# Editing a minibinder against a thioredoxin family protein

The target is a thioredoxin family protein from Bacteroidota.

Target sequence: MKLPIILFFISFQFMCTTQVLAQNKNDKKTNKLVKPYHPEDNADTKINALLVRAKKENKNVILQAGGNWCVWCLRFDDFRKKDKAVRANLAKNYLYYHLNYSTENKNPDVFAKYAPEGNKLGYPFFIILDKNGNVLKLQESSSFENGITYDSQKVIDFLNNYKN

Starting binder: QLSPEELQEAVEAAMRSFRFPRIPYPEGKSPEEILRHLEEREGAEADEASDEAAEERQELAEFIKFLRELLAQ

Modelled complex:
């Protein structure tokens, strides 16, 4: 239970106007993670376009496999955007795409192509492609976990191992 | 259409993302047993008022929805 909620009830009788506004803002901020997967995508078309760019920019491609139903998938997307070192490493060395797996679109042909049996790794998992579309690595994410988020240095070490 | 083996594998893969601190991990259960277990825990948590509990309920509800849809295919 968060202290702001308890403080709101206690102080309502004493300072009701200021405490109500603070409580409402806190509730809205803590409940919203971005949903970065798009089940409607043609993933093969998106990945092929990324591979064309990867050749031009001399970068590898990283696919975050998962779905909007997967809380750790949403947490990783939030983490990679907010952690300055991870964000900078990704921007320098990789092109990034969220490869959807959901009941709306399981992408069976795309997963068969790049990650046969990749579901055994759990979600999210990562597919590293070189600029020619060869799979360099299938990586589970659970070893990167740290509390309710991820360990920056472990993720950096992983990214450094598979960059071009 | 998923075969029974494919359904079991899909549910097990999804459960590897399952880390709700207040809900015990339902090891060794069939897909249907797992769904029932999670639905029972969702009901038990409905009365908690903390911000963390509200986030966990929303995340659990999305996960349960995914499992229901997967089993219905």
């Amino acid at each position: 239970m968060k202290l702001p909620i308890i403080l709101f009830f206690i102080s309502f009788q004493f300072m009701c106007t200021t405490q109500v506004l603070a409580q409402n803002k806190n509730d809205k901020k803590t409940n919203k993670l971005v949903k970065p997967y798009h089940p409607e995508d043609n993933a093969d078309t998106k990945i092929n376009a990324l591979l064309v760019r990867a050749k031009k920019e001399n970068k590898n491609v990283i696919l975050q496999a998962g779905g909007n139903w997967c809380v750790w998938c949403l947490r990783f997307d939030d983490f990679r955007k907010k952690d300055k070192a991870v964000r900078a490493n990704l921007a320098k060395n990789y092109l990034y795409y969220h490869l959807n797996y959901s009941t709306e679109n399981k992408n069976p042909d795309v997963f068969a192509k790049y990650a046969p049996e990749g579901n055994k790794l759990g979600y999210p998992f990562f597919i590293i492609l070189d600029k020619n579309g060869n799979v360099l690595k299938l990586q589970e994410s659970s070893s990167f976990e740290n509390g309710i988020t991820y360990d920056s240095q472990k993720v950096i070490d992983f990214l450094n191992n598979y960059k071009n | 259409q998923l075969s029974p083996e494919e359904l079991q594998e899909a549910v097990e893969a999804a459960m590897r993302s399952f880390r709700f601190p207040r809900i015990p991990y339902p090891e060794g259960k069939s897909p249907e047993e797992i769904l029932r277990h999670l639905e029972e825990r969702e009901g038990a948590e409905a009365d908690e008022a903390s911000d963390e509990a509200a986030e966990e309920r929303q995340e659990l509800a999305e996960f349960i929805k995914f499992l229901r849809e997967l089993l219905a295919q």

All structures and binding changes here are computed predictions, not laboratory measurements.

## R16H/E69K

Binder Arg16 lies against target Lys120 and Gly122 and hydrogen-bonds to the Lys120 backbone. Binder Glu69 hydrogen-bonds to target Thr103, near the like-charged Glu104.

With R16H/E69K, predicted binding appears diminished. No reliable pose emerges. Histidine may fall short of the backbone, and lysine cannot accept a hydrogen bond. The starting design remains the parent.

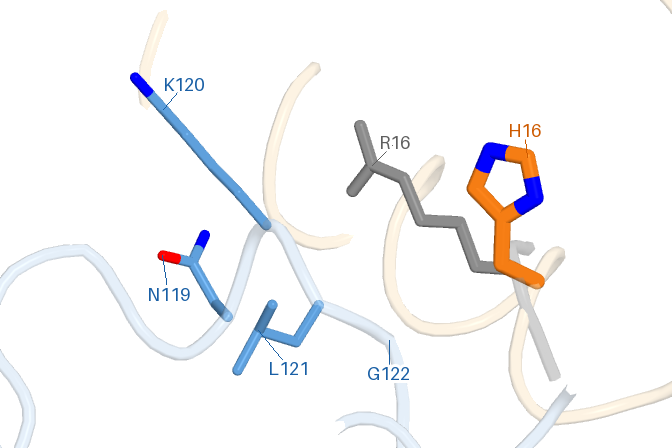
R16H (old side chain gray, new orange) beside target Lys120 and Gly122 (blue). Throughout, dashed lines are the polar contacts of just the one model drawn; some don't hold up in repeat predictions, and the text doesn't count them.

## A14Q/S17E/D51G

In the binder's first helix, Ala14 touches target Trp69 and Ser17 hydrogen-bonds to the target Tyr123 backbone. In the third helix, Asp51 sits near target Asp27.

The model marks A14Q/S17E/D51G as probably a much worse binder, and cannot place it with confidence. Larger side chains at 14 and 17 may crowd a close fit, while glycine could loosen the helix.

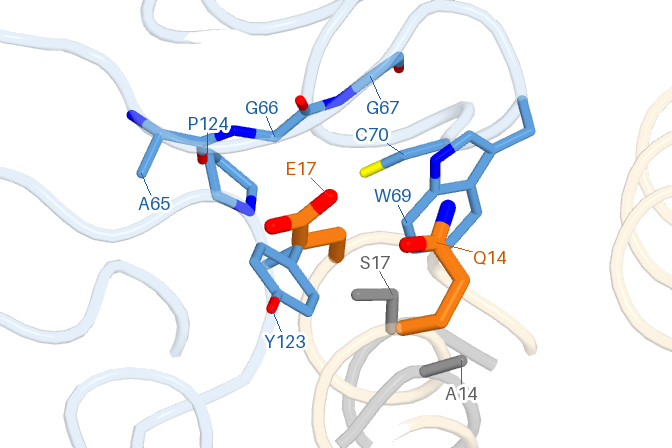
S17E and A14Q, overlaid on the parent's pose, near target Trp69 and Tyr123.

## A10T/R16Q

Binder Ala10 grazes target Tyr101, and Arg16 reaches the target Lys120 backbone.

Bottom line on A10T/R16Q: much poorer predicted binding. The pose is uncertain. Glutamine lacks arginine's reach and charge, and threonine is less suited to a helix than alanine, so either could contribute.

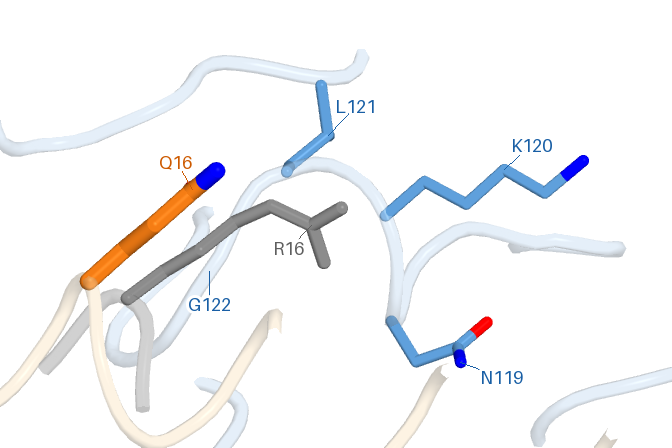
R16Q beside target Lys120 and Gly122.

## A10I/A13H/E52L

Binder Ala10 brushes target Tyr101, Ala13 rests on target Asn119 and Tyr123, and Glu52 has no lasting contact.

A10I/A13H/E52L is worth a look because it sharply impairs predicted binding. With no dependable pose, one guess is that histidine overfills the space that alanine occupies at 13.

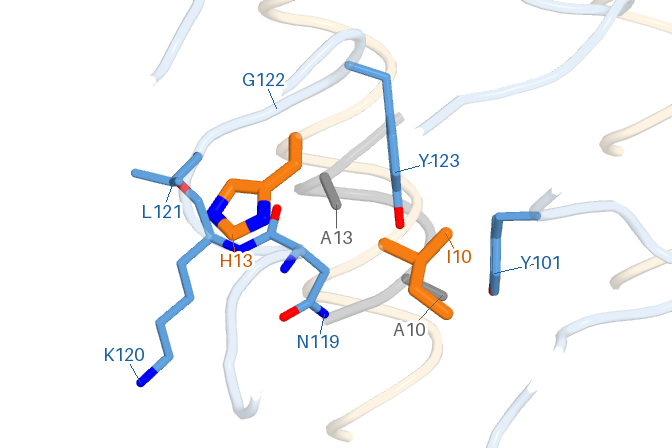
A13H and A10I, overlaid on the parent's pose, near target Tyr101, Asn119 and Tyr123.

## L2M/Q58E

Leu2, at the binder's N-terminus, leans on target Lys106. Gln58, in the third helix, has no regular partner.

Compared with the parent, L2M/Q58E is predicted to enhance affinity. Glu58 forms a salt bridge with target Lys32, while Met2 only skims Lys106 and binder Arg19 stops packing against target Glu145. The new charge pair is a plausible reason, though neither edit is tried alone. This design becomes the parent.

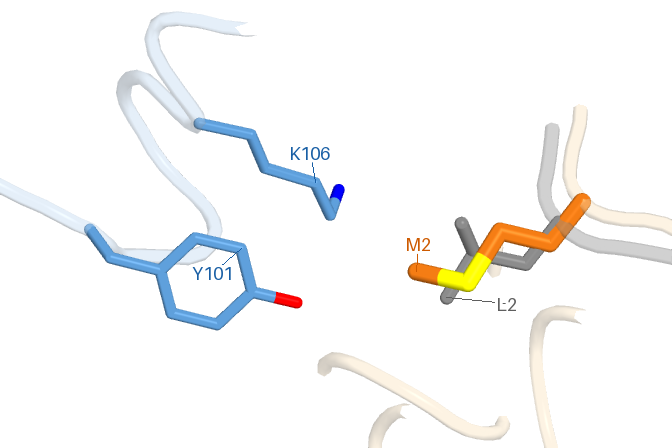
L2M near target Tyr101 and Lys106.

## A44E/D51E/E69D

In this parent, binder Ala44 and Asp51 make no lasting target contact. Glu69 hydrogen-bonds to target Thr103, close to Glu104.

With A44E/D51E/E69D, modelled binding appears essentially unaffected. Glu44 and Glu51 find no partners. Asp69 still touches Thr103, but loses both the hydrogen bond and the proximity to Glu104, changes that may offset each other. The parent is kept.

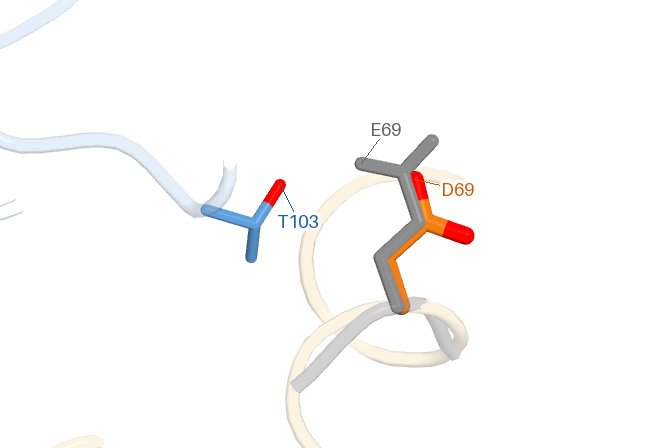
E69D beside target Thr103.

## M2A/E58K/F66Y/L70F

Binder Met2 skims target Lys106, and Glu58 pairs with target Lys32. Binder Phe66 covers target Trp69, Tyr101, Ser102 and Thr103, with Leu70 also on Thr103.

The prediction for M2A/E58K/F66Y/L70F is a much weaker binder with no settled pose. Lys58 would face a like charge, and the added bulk at 66 and 70 may not fit against the target loop.

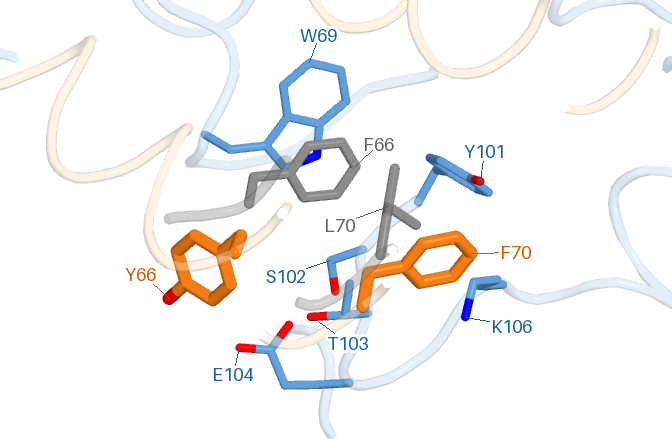
F66Y and L70F, overlaid on the parent's pose, near target Trp69 and the Tyr101–Lys106 loop.

## E45M/D51E/E59N

Binder Glu45, in the second helix, and Asp51 have no consistent target contact. Glu59 rests on target Val71.

Bottom line on E45M/D51E/E59N: improved predicted binding. Glu51 forms a salt bridge with target Lys29, Asn59 stays on Val71, and Met45 makes no contact. Binder Arg19 packs against target Glu145 again, while binder Glu55 leaves target Asn31. The salt bridge may help, as may a neutral residue beside hydrophobic Val71. However, D51E found no partner in the earlier trial, so any benefit from it seems to depend on context. This design is the new parent.

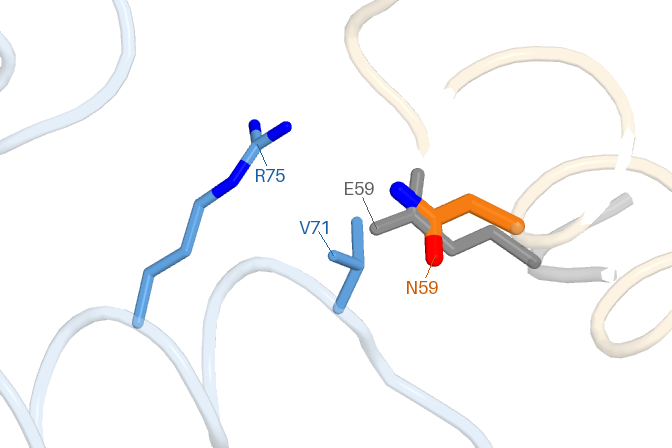
E59N near target Val71 and Arg75.

## R16W/E55D/E58P/F63I

Binder Arg16 lies along target Lys120 and Gly122. In the third helix, Glu55 grazes target Lys29, Glu58 pairs with Lys32, and Phe63 sits on target Trp69.

R16W/E55D/E58P/F63I is notable for greatly impairing modelled binding. No trustworthy pose results. Proline probably disrupts the helix as well as removing a salt bridge, isoleucine gives up an aromatic contact, and tryptophan may be too bulky at 16.

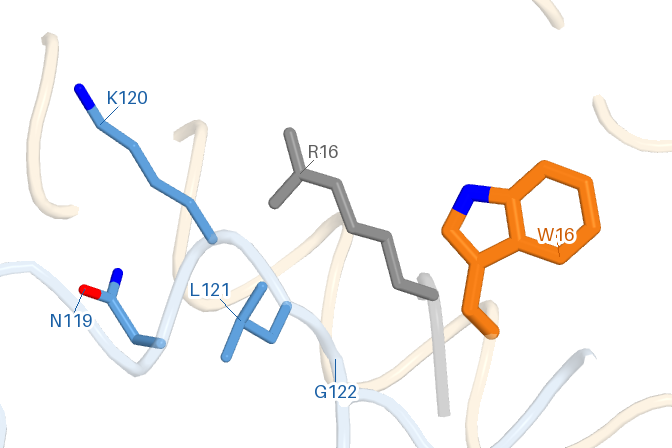
R16W beside target Lys120 and Gly122.

## S30P/E52A

Neither binder Ser30, in a loop, nor Glu52, in the third helix, holds a contact with the target.

Compared with the parent, S30P/E52A is predicted to roughly preserve affinity. The new residues also stay clear of the target, which probably explains the tolerance. The edits are not carried forward.

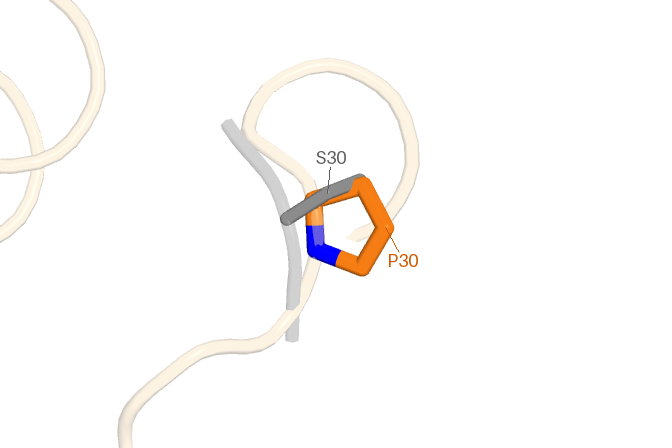
S30P, with no target residue close enough to draw.

## E9S/E55K/N59Q/L70Y

Binder Glu9 and Glu55 lightly touch target Asn119 and Lys29, respectively. Binder Asn59 rests on target Val71, and Leu70 on Thr103.

With E9S/E55K/N59Q/L70Y, predicted binding appears greatly diminished. The binder's placement is unresolved. Lys55 could repel Lys29, and Tyr70 repeats the aromatic bulk tried with L70F, though neither effect is isolated.

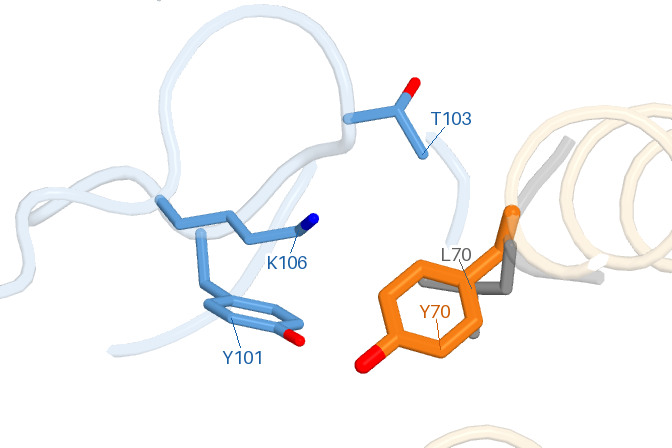
L70Y, overlaid on the parent's pose, near target Tyr101, Thr103 and Lys106.

## R16K/S17D/Q73F

Binder Arg16 contacts target Lys120 and Gly122. Ser17 fits against target Trp69 and Tyr123, bonding to the latter's backbone. The C-terminal Gln73 touches target Thr103 and hydrogen-bonds to Lys106.

R16K/S17D/Q73F is modelled as probably a far worse binder, without a credible pose. Aspartate may be costly to bury between aromatic residues, and phenylalanine's ring cannot replace glutamine's hydrogen bond. Keeping a positive charge at 16 does not rescue the combination.

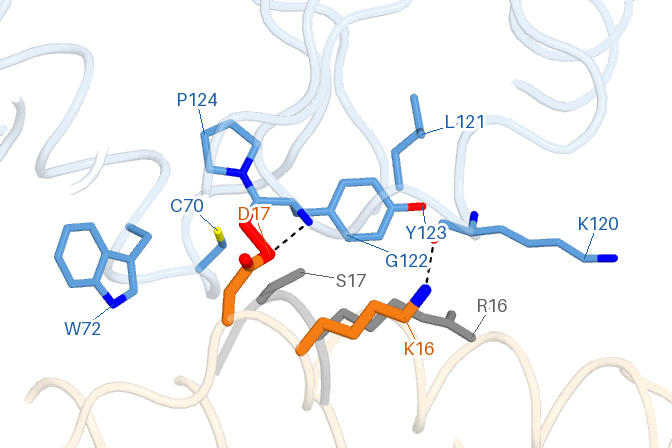
S17D and R16K near target Lys120, Gly122 and Tyr123.

## E9D/S17G/F63Q

Binder Glu9 brushes target Asn119. Ser17 and Phe63 both touch target Trp69, and Ser17 also bonds to the Tyr123 backbone.

Bottom line on E9D/S17G/F63Q: far poorer predicted binding. Again the pose is undetermined. Glycine removes the serine hydroxyl and glutamine replaces an aromatic ring, probably uncovering Trp69 from two sides.

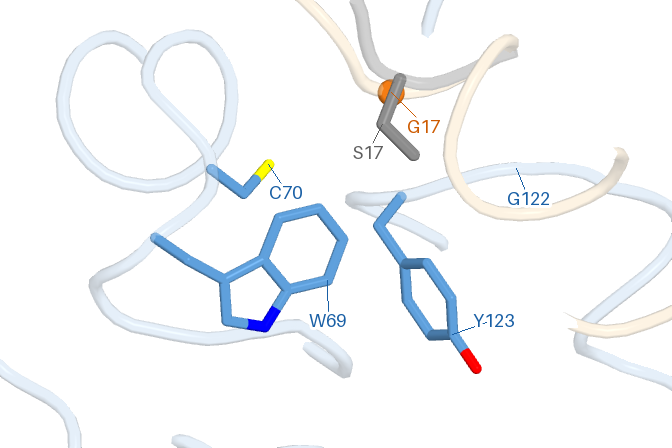
S17G, overlaid on the parent's pose, near target Trp69 and Tyr123.

## M2E/F63I/E69Y/Q73I

Binder Met2 skims target Lys106, and Phe63 sits on target Trp69. Binder Glu69 and Gln73 hydrogen-bond to target Thr103 and Lys106, respectively.

M2E/F63I/E69Y/Q73I merits attention because it severely impairs computed binding. No convincing pose is found. Replacing both polar partners of the target loop while shrinking the contact with Trp69 may remove too much at once.

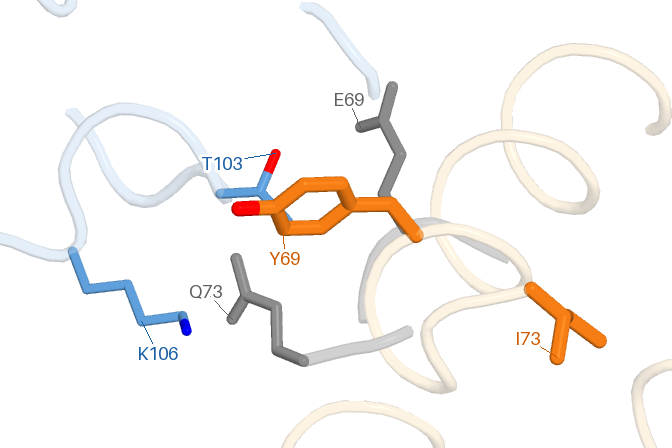
E69Y and Q73I, overlaid on the parent's pose, beside target Thr103 and Lys106.

## E12N/F18Y/Y25A/L67M

Binder Glu12 and Leu67 lie in the first and third helices, and Phe18 and Tyr25 in the loop after the first. None has a persistent target contact.

Compared with the parent, E12N/F18Y/Y25A/L67M is predicted to enhance affinity. The replacements make no persistent contact either, so contacts do not explain the gain. An effect on the binder's own shape is possible. This design becomes the parent.

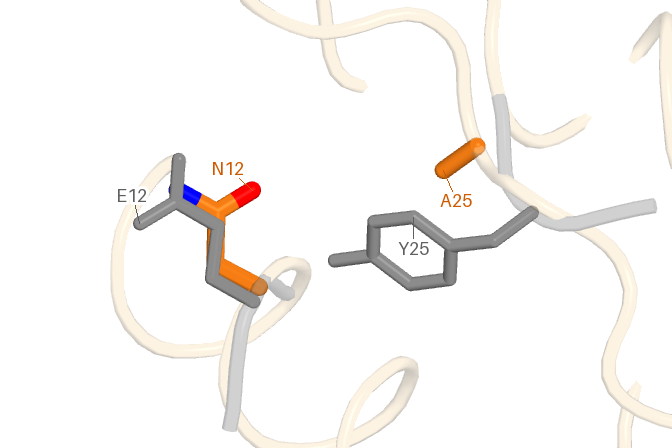
E12N and Y25A, with no target residue close enough to draw.

## A10V/R19Q

Binder Ala10 grazes target Tyr101. From its loop, binder Arg19 packs against target Trp72, Ser142 and Glu145, hydrogen-bonds to Ser141 and the Tyr123 backbone, and forms a salt bridge with Glu145.

With A10V/R19Q, modelled binding appears strongly diminished. Val10 settles on Tyr101, but Gln19 keeps none of arginine's contacts and the pose shifts. Binder Ala13 and Phe20 pick up target Tyr123 and Gly147, while binder Arg16 leaves Lys120 and Ser17 leaves Trp69. Losing the arginine network is the likeliest cause, although Val10 may share in the shift.

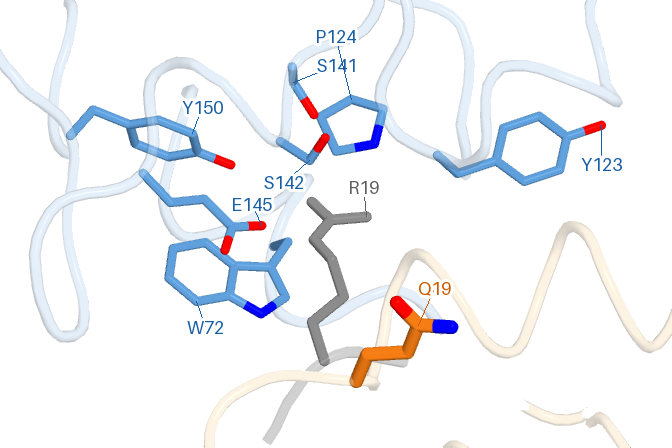
R19Q among target Trp72, Tyr123, Ser141, Ser142 and Glu145.

## P24V/E52A/E69D

Binder Pro24, in a loop, and Glu52 have no regular target partner. Glu69 hydrogen-bonds to target Thr103, near Glu104.

The model marks P24V/E52A/E69D as probably a worse binder. Val24 and Ala52 make no contacts, and Asp69 loses the hydrogen bond and only grazes Thr103. E52A and E69D each appeared in neutral trials, so a loop loosened by P24V is a candidate cause, as is the weaker Thr103 contact here. The parent stays.

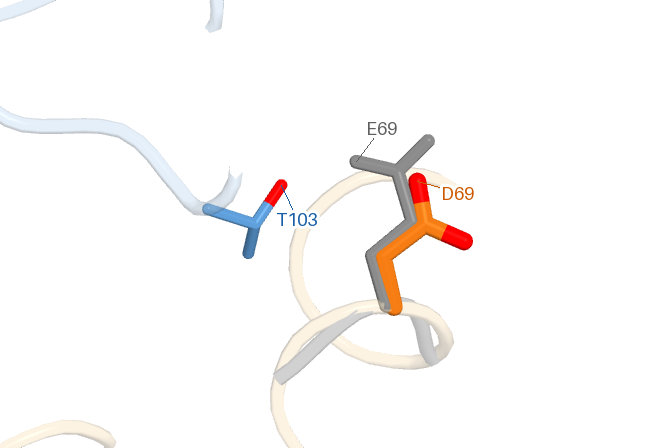
E69D next to target Thr103.

## What the predictions favor

The best design carries L2M/E12N/F18Y/Y25A/E45M/D51E/Q58E/E59N/L67M. It has a confidently modelled interface and is predicted to bind far better than the start.

Final binder: QMSPEELQEAVNAAMRSYRFPRIPAPEGKSPEEILRHLEEREGAMADEASEEAAEERENLAEFIKFMRELLAQ

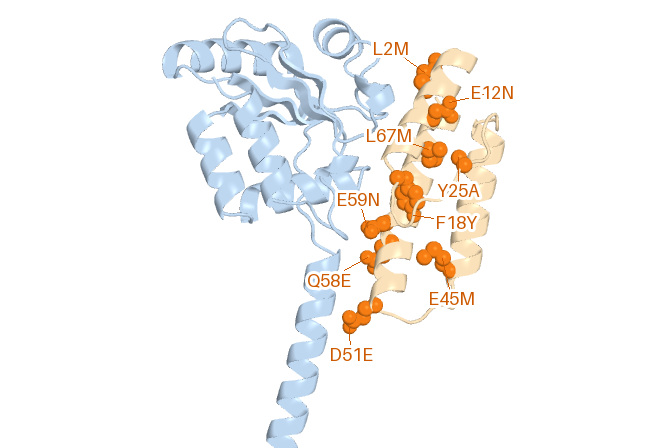
The final complex, with the target pale blue, the binder pale orange and the changed side chains as orange spheres.

The predictions favor arginine at binder position 19, where a long, positive hydrogen-bond donor can join target Trp72, Tyr123, Ser141 and Glu145. In the first helix, they favor small residues at 13 and 14, serine at 17 against target Trp69 and Tyr123, and arginine at 16 along target Lys120.

In the third helix, phenylalanines at 63 and 66 cover target Trp69, leucine at 70 rests on Thr103, and asparagine at 59 sits on Val71. Glutamate at 69 and the terminal glutamine at 73 supply hydrogen bonds to target Thr103 and Lys106, with aspartate at 69 tolerated in one setting. Glutamates at 51 and 58 accompany predicted gains, although their salt bridges to target Lys29 and Lys32 are not among the final model's steady contacts.

Because edits always come in groups, these preferences are inferences. The predictions argue against replacing Arg16, Ser17, Arg19 or Phe63, adding bulk at 10, 13, 14 or 70, placing lysine at 55 or 58, and putting proline in the third helix. The predicted gains all keep the central contacts and change residues around or away from them.